# Editing a nanobody against a bacterial DUF6984 protein

A tryptophan stands out from one strand of our target, a bacterial DUF6984 domain-containing protein. Its broad ring belongs to a site that mixes isoleucines and phenylalanines with charged residues, and our starting binder is a nanobody modelled against that surface.

Target: MKNRRPTVQELSLIEFLVANAFVKIKDNWNGKLLVKPMSDGDMGSLCLCTDDRVSEEKRFFGKIASECKFVDKDGVVVIASLIIDTDGNLFELDIWKTNFEKLIEIPLTFEYLT

Starting nanobody: QVQLVESGGGLVQAGDSLRLSCAASGLDFDGYWLGWFRQAPGREREFVASISLSGDITYGTDSVKGRFAISRDNAKNTMYLQMNSLKPEDTAVYYCAAGGPGPNADKWRYWGQGTQVTVSS

In silico complex, binder last:
Amino acid sequence: MKNRRPTVQELSLIEFLVANAFVKIKDNWNGKLLVKPMSDGDMGSLCLCTDDRVSEEKRFFGKIASECKFVDKDGVVVIASLIIDTDGNLFELDIWKTNFEKLIEIPLTFEYLT
Amino acid sequence: QVQLVESGGGLVQAGDSLRLSCAASGLDFDGYWLGWFRQAPGREREFVASISLSGDITYGTDSVKGRFAISRDNAKNTMYLQMNSLKPEDTAVYYCAAGGPGPNADKWRYWGQGTQVTVSS
């Protein structure tokens, strides 16, 4: 899958998660964010990077920086986790739809979990 | 260096209880979902239970819900699995893991070596 700009809804979710992260996000990523969909059964998980790092060497999972939940259009609870790499830069948006089905729609509102 | 170490496994009879523990060194559990997986011989690894950063709990199947209880003690950097009313079909190697979210094993970054639980009839 190739990198692309995030949708408005994807960016809204990522901005929400960044605003409540326990840790400082190191990169100035606004306006530079690229996403790549992950092979997770279309639940909506994304690899994250900035456009100046598309060809970067291997990056490593650091830790979860922030979490939220929302309810998908079909009433199913979805957990979204913002992950930073070991350098503190945006790494993944991990989406877990709790019934393992496809994500239908990212909504306009979210609930913090931590 | 990250290391997760399970303890508390053993041989018990059907209906007995066991408590598994998982202690970590080299990472702080408070930044991770914590989970238990299990694997019986000749079977795929199966999600048992997870607990989020905020304490929300998810169980893998209805057969373990109500019998098993996952918990975490971040001050001790330790996670537990209380297993009650054990059945022979619970026989497996049990693995603790840190990472998450969700039951997909590919999302879990760090794993213990496993502890054997055997339940005889």

Structures and outcomes here are computed rather than measured, so read every binding effect as a prediction. Numbering runs sequentially along each chain, without an antibody scheme.

That tryptophan, target W96, initially meets nanobody W33 in CDR1, T58 in CDR2, and P101 and P103 in CDR3. Each mutant is built from and compared with the current lead, beginning with this design.

## G102S/P103M

Does G102S/P103M damage the interface? Yes, predicted binding suffers. In the lead, binder G102 grazes target W96, while P103 rests against target W96 and F100. The mutant has no reliable placement and is dropped. Glycine and proline have unusual backbone preferences, so replacing both may reshape CDR3.

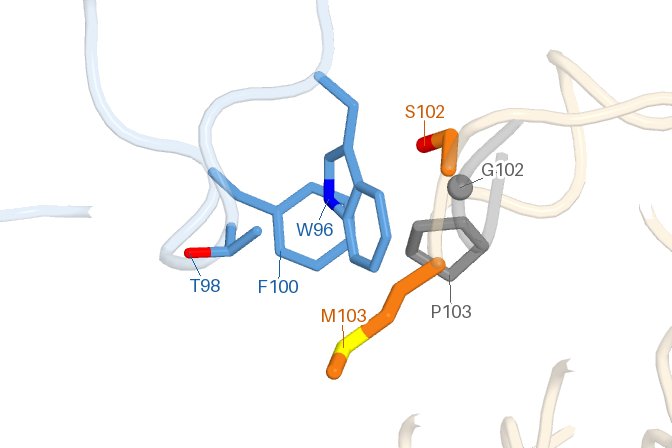
G102S/P103M, with old side chains gray, new ones orange, and target W96, T98 and F100 blue. Throughout, dashed lines are the polar contacts of just the one model drawn; the text counts only contacts that most of the models share.

## G31W/P101S

Is binding up, down or flat after G31W/P101S? Flat, by prediction. Binder W31 keeps glycine's backbone hydrogen bond to target I64 and adds packing against F22, V23 and K63. Binder S101 hydrogen-bonds to target D94, but positions 101 and 103 both stop packing against target W96. Gains and losses may cancel, and the lead stays.

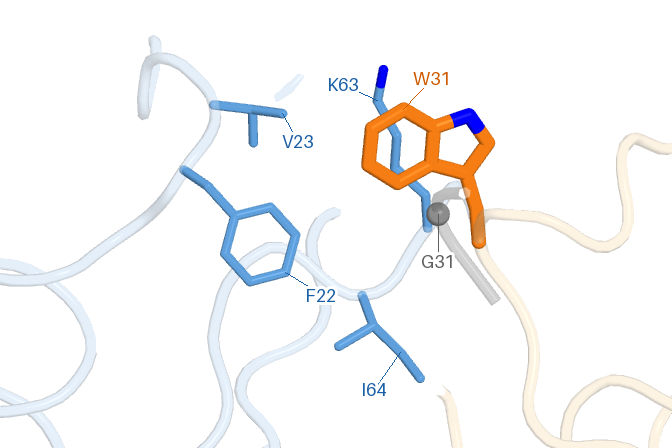
G31W beside target F22, V23, K63 and I64.

## G100D/P101Q

Should we expect G100D/P101Q to boost binding? No, expect about the same. Binder Q101 retains proline's packing partners and adds hydrogen bonds to target S81 and the backbones of I79 and D94. Binder D100 reaches target F61, unlike glycine, but brings negative charge near E92 and D94. Repulsion may offset the new bonds, and neither edit is kept.

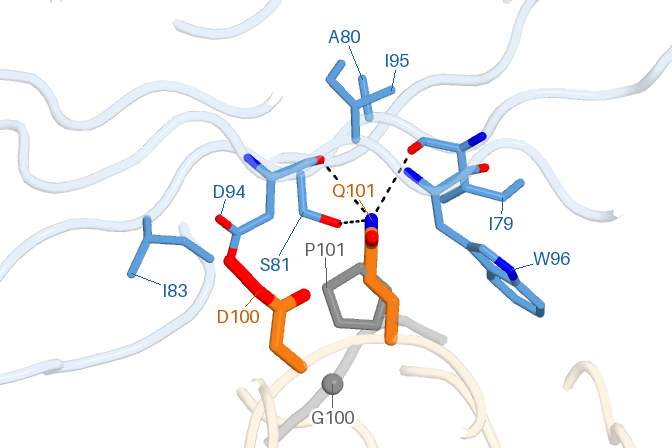
G100D/P101Q among target I79, S81, I83, D94 and W96.

## W33M/P103W

Would W33M/P103W loosen the binder's hold? Yes, the modelled hold loosens. Binder W33 hydrogen-bonds to target E67 and, like P103, lies against target W96. Methionine cannot donate that bond, and tryptophan may crowd proline's spot. With no dependable pose, the cause stays open, and the lead stands.

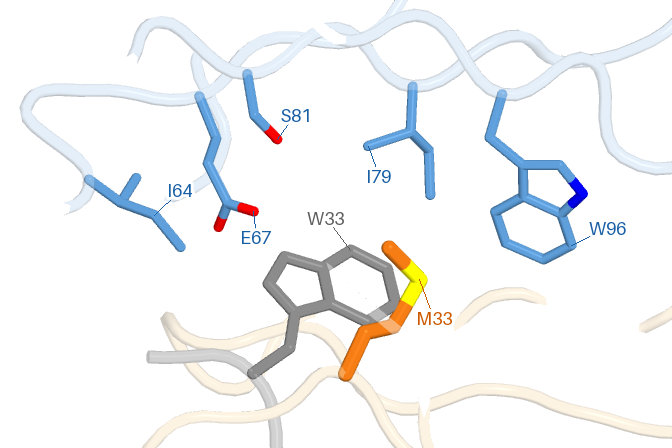
W33M near target E67, I79 and W96.

## G100L

Is complex formation favoured or disfavoured by G100L? Favoured, the prediction says. Glycine at this CDR3 position only brushes target D94, whereas leucine nestles against F61, I64, I83 and D94. It probably fills a largely hydrophobic hollow without the charge penalty of the earlier aspartate. This mutant becomes the current lead.

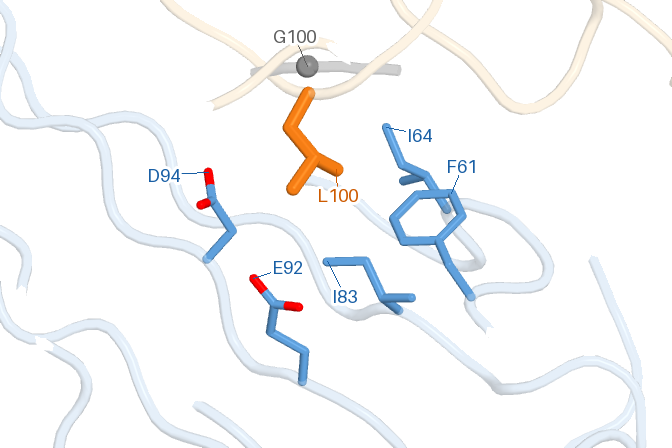
G100L among target F61, I64, I83, E92 and D94.

## G99S/L100F

What does G99S/L100F do to the interaction? It loosens it sharply, by prediction. Binder G99 skims target I64 and L100 occupies the hollow, but their replacements yield no trustworthy pose. The rigid ring may be too large, or serine may disturb the loop. Both edits are discarded.

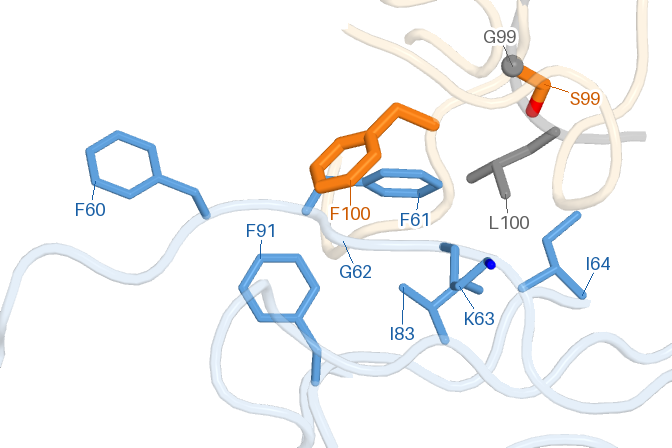
G99S/L100F laid onto the earlier design's pose, near target F61, I64 and I83.

## P103F/R109E

Does P103F/R109E harm the interface? Yes, predicted binding suffers badly, and the lead stays. Binder P103 sits against target W96 and F100, while R109 touches target F61 and forms a salt bridge with E92. The mutant cannot be placed reliably. Glutamate could repel target E92, and losing proline could unsettle CDR3.

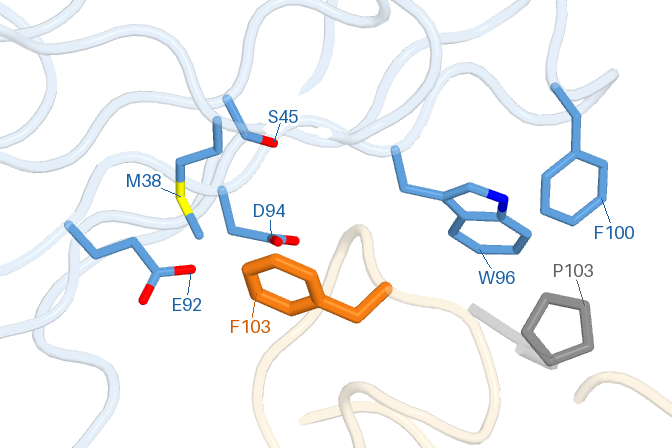
P103F laid onto the earlier design's pose, near target D94, W96 and F100.

## Y32I

Up, down or flat: where does binding go with Y32I? Down, in the model. Binder Y32 leans on target F61 and hydrogen-bonds to the G62 backbone. Isoleucine still meets F61 but has neither ring nor hydroxyl, and either loss could matter. A new salt bridge from binder D28 to target K63 apparently cannot compensate, so tyrosine stays.

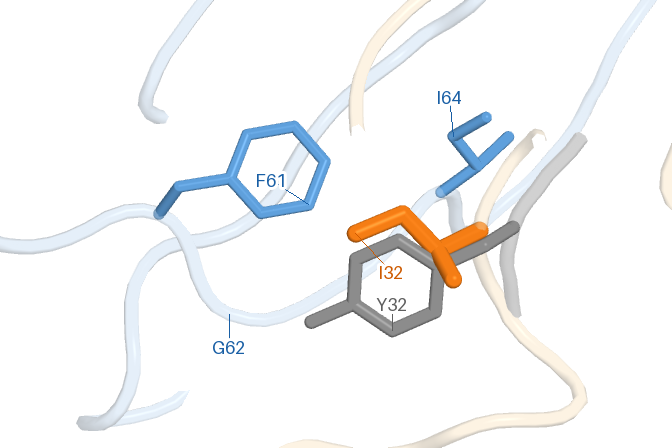
Y32I beside target F61, G62 and I64.

## L53G/R109M

Should we expect a boost from L53G/R109M? No, expect a steep decline. The edits remove binder L53's side chain, which meets target F22 and I64, and the R109 charge that pairs with target E92. Either loss could explain the result, since no credible complex emerges. The lead is unchanged.

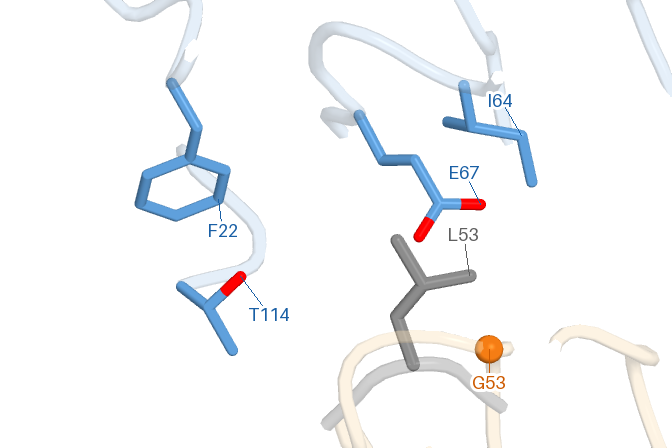
L53G near target F22, I64, E67 and T114.

## L34M/R109K

Would you expect L34M/R109K to loosen the hold? No, the predicted hold tightens, and both edits carry forward. Binder position 34 has no persistent target contact either way. K109 stays against target F61 but loses arginine's bridge to E92, while binder D28 gains one to target K63. The contacts do not clearly explain the gain.

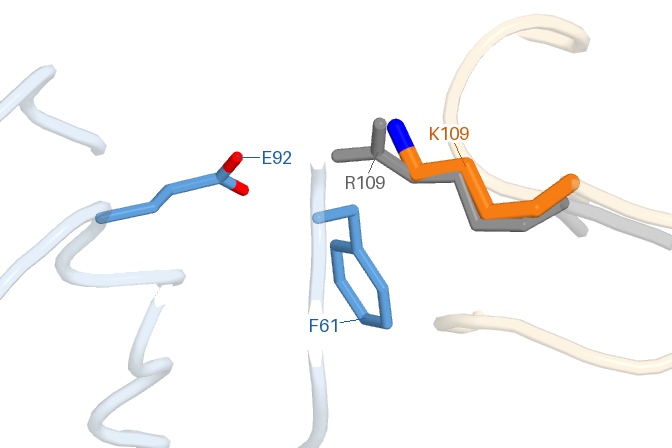
R109K beside target F61 and E92.

## Y32F/S54G

Does Y32F/S54G favour or disfavour complex formation? It is predicted to favour it, and both edits join the lead. Binder F32 gives up the hydrogen bond to target G62 but packs against K63 as well as F61. Binder position 54 loses a faint touch with target L113. Alongside Y32I, this suggests the ring matters more than the hydroxyl, though either edit could supply the gain.

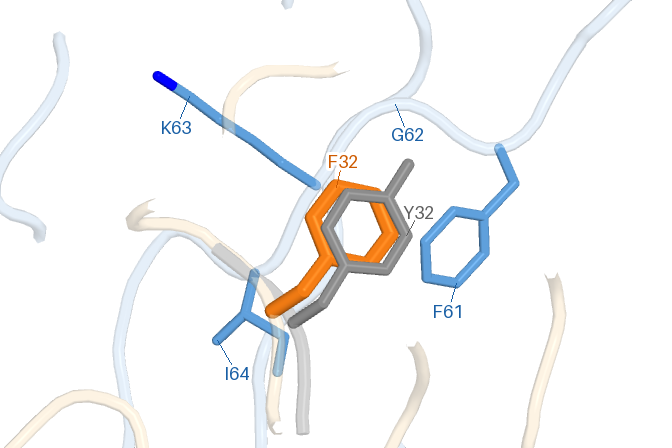
Y32F beside target F61, G62, K63 and I64.

## D30G/I57L

What does D30G/I57L do to the interaction? Nothing notable, as predicted binding holds. Binder position 30 loses a glancing contact with target F22, and L57 reaches target L113 where isoleucine has no steady partner. Meanwhile, binder N104 leaves target F100. These look like minor trades, and neither edit is retained.

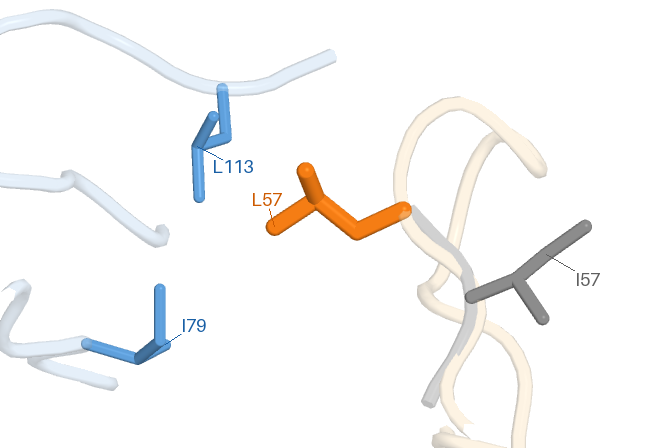
I57L near target I79 and L113, with the old binder laid onto the new pose.

## A105E/W108Y

Does A105E/W108Y damage the interface? No, it is predicted to benefit binding, and this mutant becomes the current lead. Neither CDR3 position makes lasting contact with the target before or after, so contacts offer no explanation. An indirect effect on loop shape is possible.

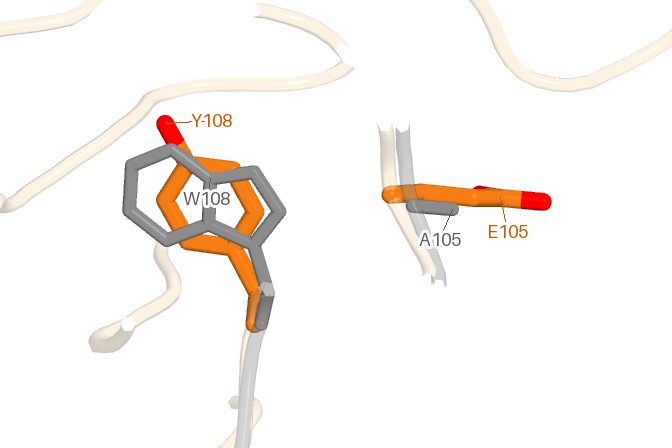
A105E/W108Y, with no target residue close enough to draw.

## G54N/K109R

Is binding up, down or flat with G54N/K109R? Flat, as computed, so the lead stands. Binder G54 grazes target T114, while N54 hydrogen-bonds to the backbone of target L113. Lysine and arginine at binder position 109 both rest on target F61. This hints that either serves, and cautions against crediting lysine alone for the earlier gain.

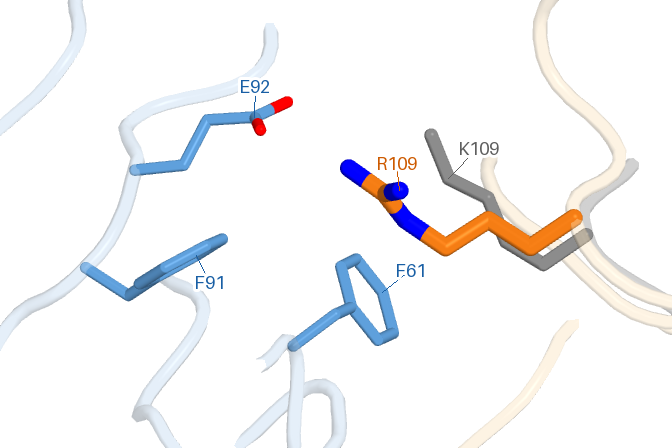
K109R near target F61, F91 and E92.

## G102D/K109Q

Is G102D/K109Q likely to boost binding? No, expect a large decline. The lead has binder G102 just touching target W96 and K109 against target F61, while the mutant's pose is unresolved. Aspartate may strain a turn suited to glycine, and both edits make CDR3 more negative near an acidic patch. Neither is kept.

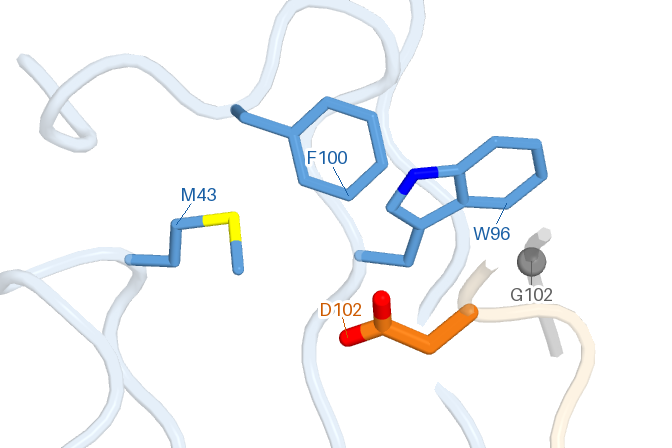
G102D laid onto the earlier design's pose, near target M43, W96 and F100.

## L53M/P101L

Would L53M/P101L weaken the binder's grip? Yes, the predicted grip weakens greatly, and the lead remains. Binder L53 fits against target F22, I64 and T114, and P101 against target I79, S81 and W96. Both replacements are hydrophobic, yet no convincing pose results, suggesting that shape matters at one position or both.

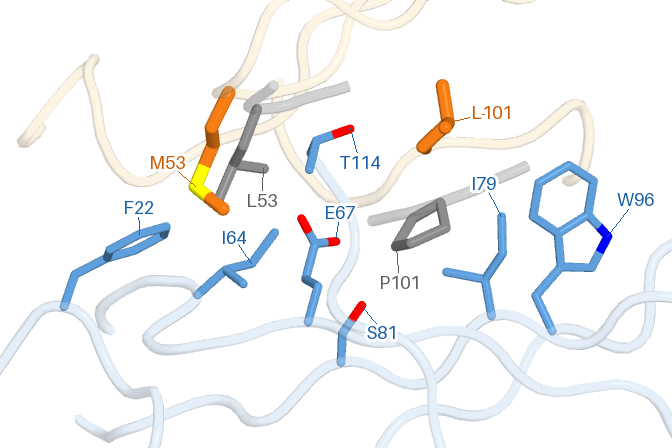
L53M/P101L among target F22, I64, I79, S81, W96 and T114.

## T58S/L100I

Is complex formation favoured or disfavoured by T58S/L100I? Disfavoured, by prediction, so both edits are dropped. Binder position 58 loses its light touch on target W96, while I100 meets the same target residues as leucine: F61, I64, I83 and D94. Isoleucine branches nearer the backbone and may fit less comfortably, but the contacts do not settle which edit is responsible.

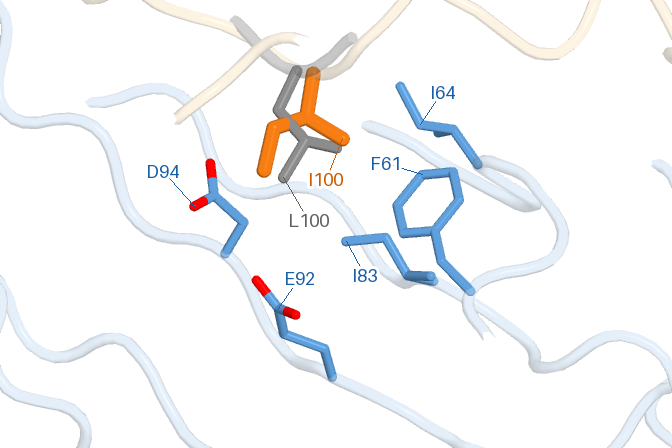
L100I among target F61, I64, I83, E92 and D94.

## What this target wants from a binder

The best design carries Y32F/L34M/S54G/G100L/A105E/W108Y/R109K. It is predicted to bind far better than the start, with a confidently modelled interface.

Final nanobody: QVQLVESGGGLVQAGDSLRLSCAASGLDFDGFWMGWFRQAPGREREFVASISLGGDITYGTDSVKGRFAISRDNAKNTMYLQMNSLKPEDTAVYYCAAGLPGPNEDKYKYWGQGTQVTVSS

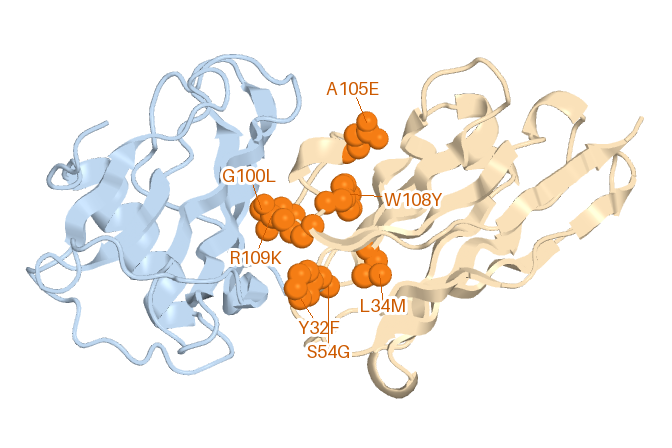
The final complex, with the target pale blue, the binder pale orange, and side chains that differ from the start as orange spheres.

The predictions favour leucine at binder position 100, set against target F61, I64 and I83. It is the only gain traced to a single edit. They also favour an aromatic ring at binder position 32, against target F61 and K63, and a long, positive side chain at binder position 109, also on F61.

Around target W96, the favoured arrangement keeps binder W33, with its hydrogen bond to target E67, and the P101, G102, P103 stretch of CDR3. Binder L53 covers target F22, I64 and T114. Polar contacts complete the interface: binder D28 pairs with target K63, binder K107 with target D94, and the backbone of binder G31 with that of target I64.

The predictions argue against making the binder more negative where it faces target E92 and D94, and against replacing binder W33, L53, G102 or P103, although those warnings all come from paired edits. Extra hydrogen bonds do not guarantee better predicted binding, and similar hydrophobic side chains should not be assumed interchangeable.